The target was thymic parvalbumin.

Target sequence: MAITDILSAKDIESALSSCQAADSFNYKSFFSTVGLSSKTPDQIKKVFGILDQDKSGFIEEEELQLFLKNFSSSARVLTSAETKAFLAAGDTDGDGKIGVEEFQSLVKA

Starting nanobody, numbered sequentially along the chain: EVQLVESGGGVVQPGGSLRLSCAASGFFISDYDQYWYRQAAGIERELIASIEEDGGTDYVDSVKGRFTISRDNSENTMYLQMNSLRAEDTGLYYCASLLSYEEGGILSFKFYWGQGTLVTVSS

All structures and effects described here were predicted by a structural model and, though plausible, have not been verified by experiment.

Round 1 introduced E53I/S108R/F109Y into the nanobody and was predicted to stabilize the complex. In CDR3, R108 gained a hydrogen bond to the backbone of target Q53, probably through its longer reach than serine, although it lay near the like-charged target K55. Y109 kept the ring against target K69 and traded contact with target S73 for a backbone hydrogen bond to Q53. Binder position 53, in CDR2, made no lasting contact. This variant became the working design.

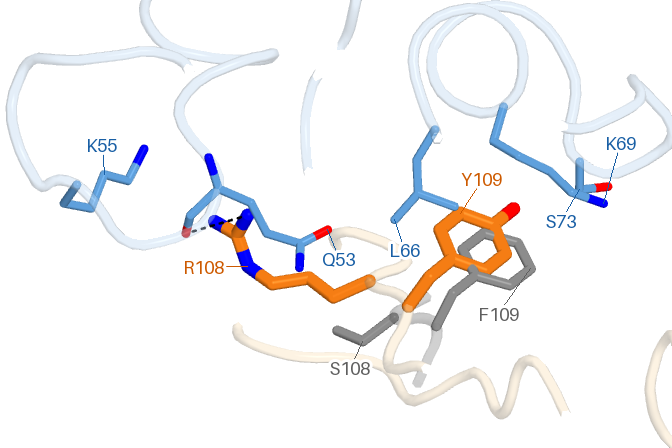
F109Y and S108R beside target Q53, K55, L66, K69 and S73, with old side chains gray, new ones orange and target residues blue. The close-ups each come from a single predicted structure, whose polar contacts are dashed; the text follows the consensus of the predictions, so the two can differ.

Round 2 tried D58Y/L98V/R108N/F111Y, and predicted affinity was far lower. In the working design, CDR3 residues L98 and F111 shared target L66, R108 bonded to target Q53, and D58 in CDR2 grazed target Q20 to A22. The variant could not be placed reliably, so no single substitution could be blamed. It was set aside.

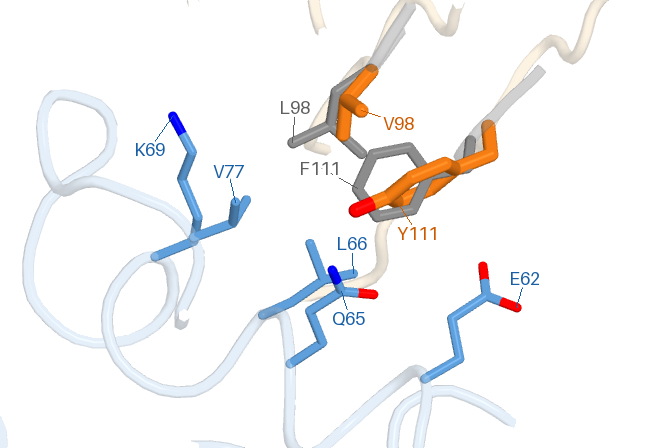
F111Y and L98V, overlaid on the working design's pose, with target E62, Q65, L66, K69 and V77.

In round 3, E52L/G56K/L99T gave a predicted gain. In CDR2, L52 kept the glutamate's faint contact with target S74 but not with R76, and K56 just reached target Q20. Position 99 in CDR3 had no steady partner, and binder F111 lost its contact with target E62. These small shifts did not explain the gain. All three substitutions were carried forward.

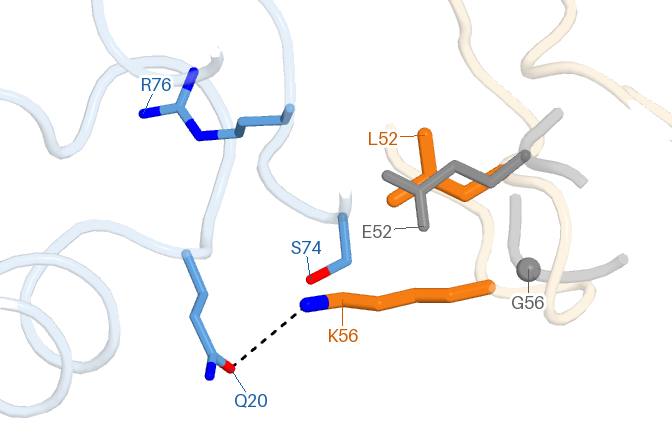
E52L and G56K with target Q20, S74 and R76.

Round 4, L107W/R108K/Y109F, was predicted to diminish binding. W107 settled against target S73, F109 added target L66, and both made backbone hydrogen bonds to target Q53. K108, however, lost the arginine's hydrogen bond and packing with that same glutamine. Additional contacts therefore did not guarantee a better prediction, and the working design stood.

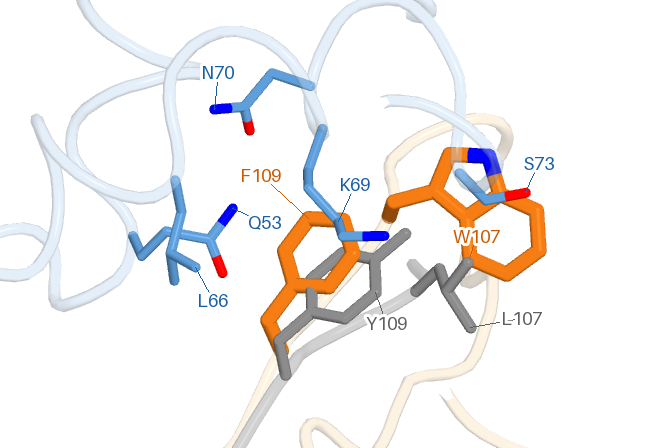
Y109F and L107W with target Q53, L66, K69, N70 and S73.

Round 5 made I53E/Y59V/T99I/G104D, which was predicted to be beneficial. V59 brushed target A22 as the tyrosine had, and the other three positions had no steady contact before or after. Elsewhere, binder L52 came to rest against target R76, while binder D61 approached the like-charged target D23. Any benefit was presumably indirect, perhaps through loop shape. The set joined the working design, restoring the original E53.

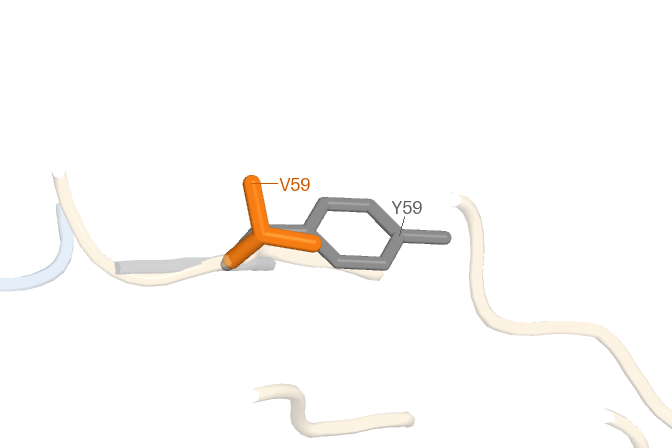
Y59V, with no target residue near enough to be drawn.

Round 6 tested D33K/D58Q/L107W/Y109M and was predicted to destabilize the complex severely. No reliable binding arrangement emerged. D33 in CDR1 had formed a salt bridge with target K69, so a lysine there plausibly turned attraction into repulsion. The variant also replaced the Y109 ring beside K69, along with D58, which by now bonded to the backbone of target A22. It was dropped.

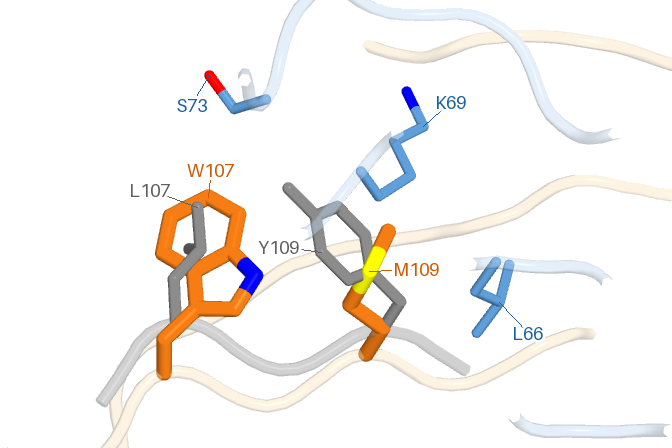
Y109M and L107W, overlaid on the working design's pose, with target L66, K69 and S73.

In round 7, D58T/L107F/Y109W brought a large predicted loss. T58 gave up the hydrogen bond and most of the contact with target A22, and F107 had no steady partner. W109 still lay against target K69 and added S73. The lost bond or a poor fit of the larger ring may have contributed. Nothing was kept.

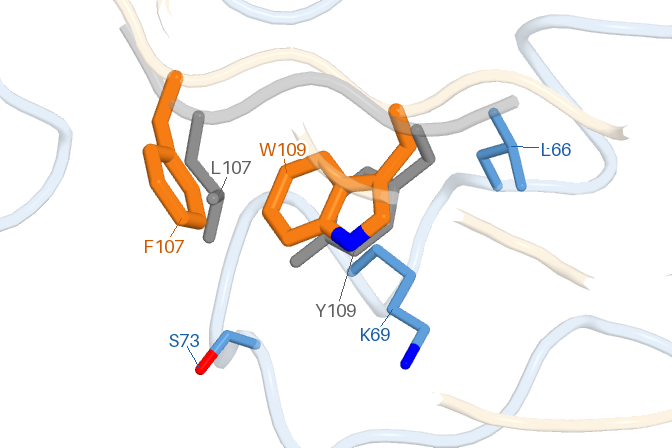
Y109W and L107F with target L66, K69 and S73.

Round 8, D58N/I106R/F111W, was predicted to be neutral. N58, whose amide can both donate and accept hydrogen bonds, engaged the backbone of target Q20 and A22. W111 shifted from target Q65 and L66 to V77, binder L98 lost target L66, and R106 sat near the like-charged target K55. Gains and losses may have cancelled, and the working design was unchanged.

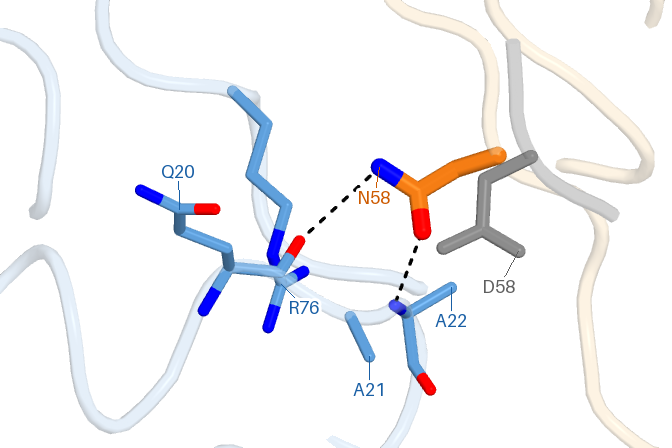
D58N with target Q20, A21, A22 and R76.

Round 9 introduced Y35F/K56T/L98I and was predicted to be strongly deleterious. F35 in CDR1 still met target V77, T56 lost a marginal contact with target Q20, and I98 touched target K69 as well as L66. The contacts did not account for so large a drop. Together with round 2, it hinted that position 98 tolerated β-branched side chains poorly, though neither round isolated this. The variant was discarded.

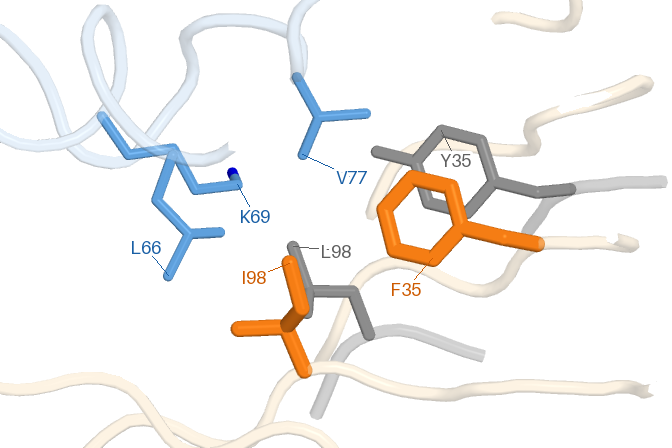
L98I and Y35F with target L66, K69 and V77.

With L52H/D58F/V59A/F111Q in round 10, predicted affinity was much lower. H52 moved from target R76 to S74, and F58 spread over target A22, R76 and T79 without the aspartate's hydrogen bond. Q111 lost hold of target Q65 and L66, suggesting that a polar side chain could not replace the ring on this helix. A new salt bridge from binder E103 to target K55 did not rescue the variant, which was left behind.

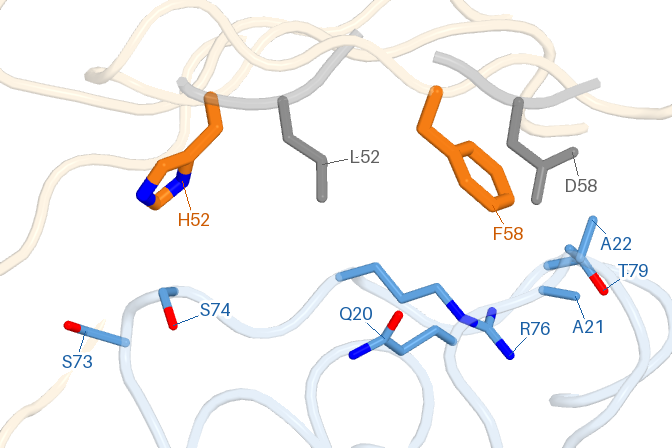
D58F and L52H with target residues including A22, S74, R76 and T79.

Round 11 tried K56R/D58N/V59Y/F111W, leaving predicted affinity about the same. R56 bonded to the backbone of target S74, while N58 this time only skimmed the target, casting doubt on its bonds in round 8. W111 covered target L66 and V77, so a large hydrophobic ring again seemed acceptable there. The working design was retained.

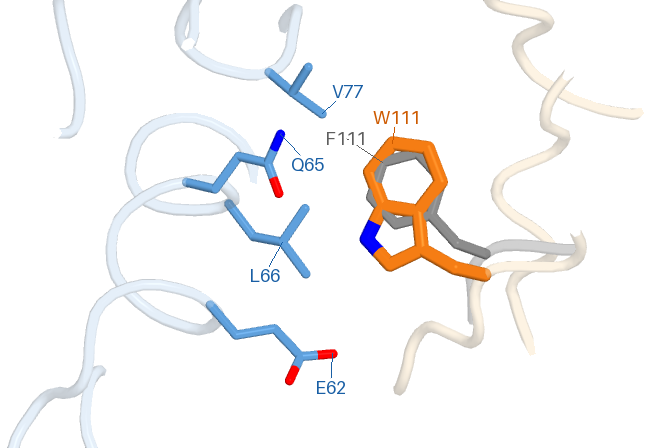
F111W with target E62, Q65, L66 and V77.

Round 12 made Y35I/K56H/D58I, with no appreciable predicted gain or loss. I35 maintained the nonpolar contact with target V77, which binder L47 now also reached, and H56 had no steady partner. I58 lost the hydrogen bond but lay against target A22 and R76, so packing may have compensated. These substitutions were not adopted.

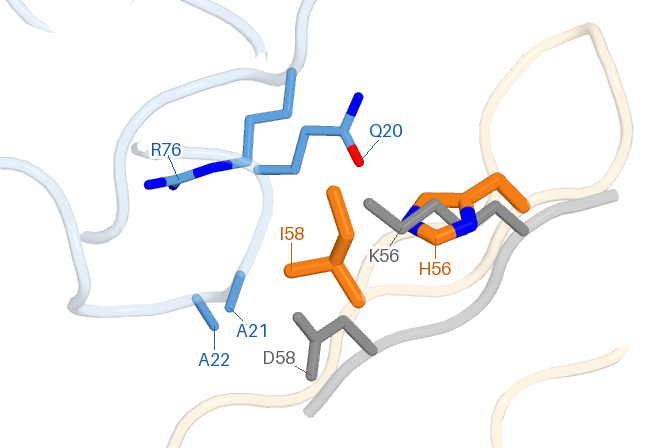
D58I and K56H with target Q20, A21, A22 and R76.

In round 13, Y35F/K56Y/R108Y/F111M was predicted to have little effect on binding. F35 stayed on target V77, suggesting that the hydroxyl was dispensable. Y56 leaned on target Q20, and Y108 grazed target Q53, as R108 did by this stage. M111 kept only a light touch on target Q65, a loss perhaps offset at position 56. The working design stayed in place.

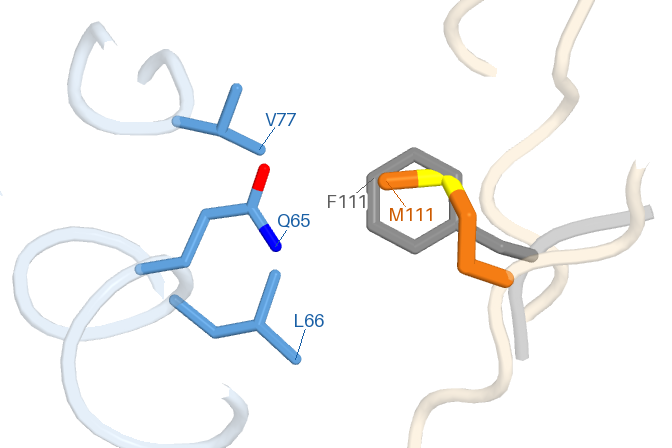
F111M with target Q65, L66 and V77.

Round 14, D58T/Y109L/F111A, was predicted to diminish binding sharply. The model found no dependable placement for it. Removing both CDR3 rings probably left too little surface against target Q65, L66 and K69, although the aspartate bonded to target A22 was also gone. It was not carried forward.

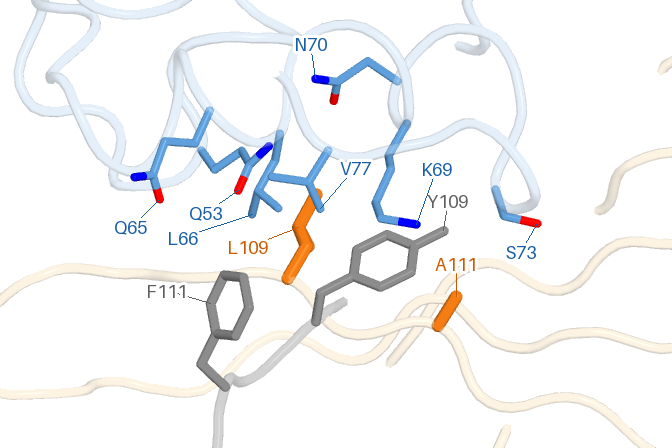
Y109L and F111A with target residues including Q65, L66, K69 and V77.

Round 15 tested D33W/V59I/R108L/Y109S and gave a large predicted loss. Its orientation was too uncertain for new contacts to be read. V59 and R108 had been peripheral, whereas D33 and Y109 had both held target K69, making their replacement the likelier cause. The set was rejected.

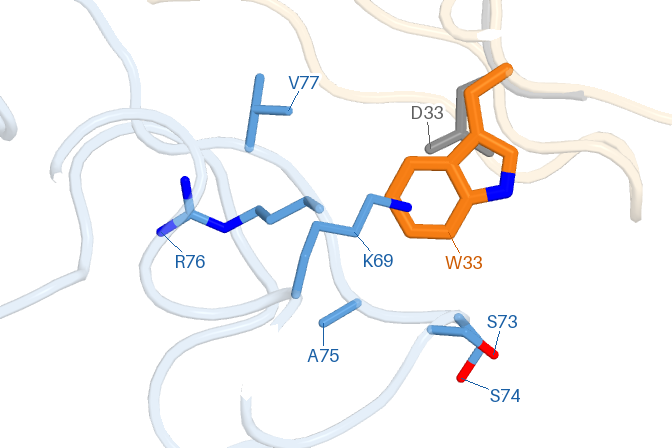
D33W, overlaid on the working design's pose, with target K69 and S73 to V77.

In round 16, Y35I/D58I/Y109E was predicted to be highly deleterious. I58 again met target A22 and R76, but I35 loosened from target V77, and E109 scarcely reached target L66 and K69. Both isoleucines had been tolerated in round 12, alongside K56H, which pointed to Y109E. An opposite charge near that target lysine apparently could not replace a ring against it. The working design was kept.

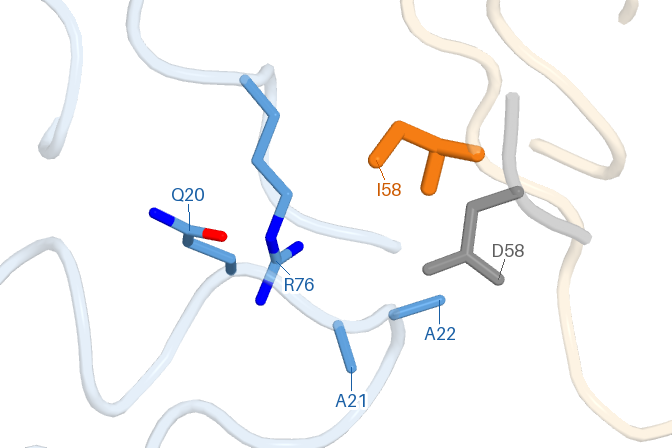
D58I with target Q20, A21, A22 and R76.

Round 17 introduced D33W/K56T/V59M/F111T, which was predicted to destabilize the complex greatly. No trustworthy pose resulted, even with Y109 present. Losing the D33 salt bridge to target K69 and the F111 ring on target Q65 and L66 offered a plausible explanation, but the effects could not be separated. None of these substitutions was retained.

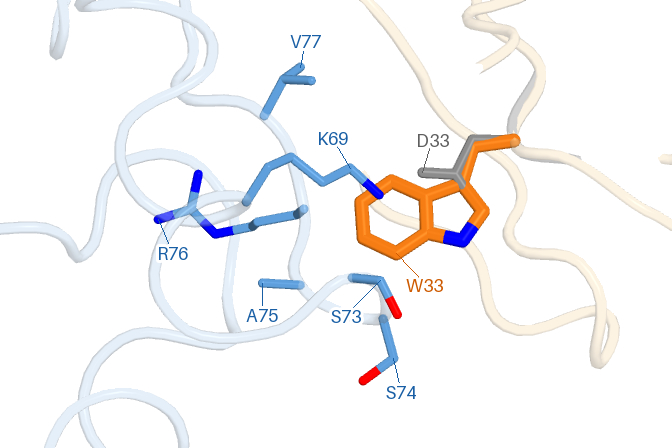
D33W, superimposed on the working design's pose, with target K69 and S73 to V77.

The best design overall was that of round 5, with predicted affinity far higher than at the start. It carried E52L/G56K/Y59V/L99I/G104D/S108R/F109Y.

Final sequence: EVQLVESGGGVVQPGGSLRLSCAASGFFISDYDQYWYRQAAGIERELIASILEDGKTDVVDSVKGRFTISRDNSENTMYLQMNSLRAEDTGLYYCASLISYEEDGILRYKFYWGQGTLVTVSS

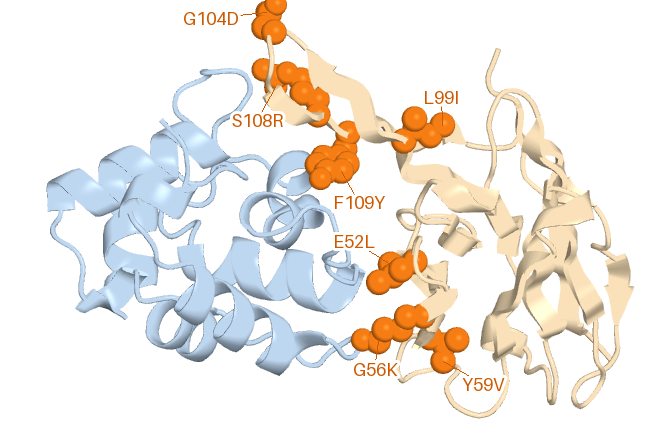
The whole final complex, with the target pale blue, the binder pale orange and side chains differing from the start as orange spheres.

The predictions favored a binder centered on the target helix bearing Q65, L66 and K69. That meant aspartate at binder position 33 to pair with the lysine, tyrosine at 109 to lie against it, leucine at 98, and a large hydrophobic residue at 111, where tryptophan and methionine appeared tolerable in place of phenylalanine. Around this center, they favored a side chain at 35 with nonpolar surface for target V77, and aspartate at 58 by target A22, with asparagine or isoleucine tolerated. Binder L52 and R108 arrived in beneficial sets, while framework residues Y37, E44, L47, V60 and D61 supplied further contacts but were never varied.

The predictions argued against lysine or tryptophan at 33, β-branching at 98, nonaromatic residues or tryptophan at 109, and small or more polar residues at 111. Because every round combined substitutions, these preferences remained inferences from recurring patterns.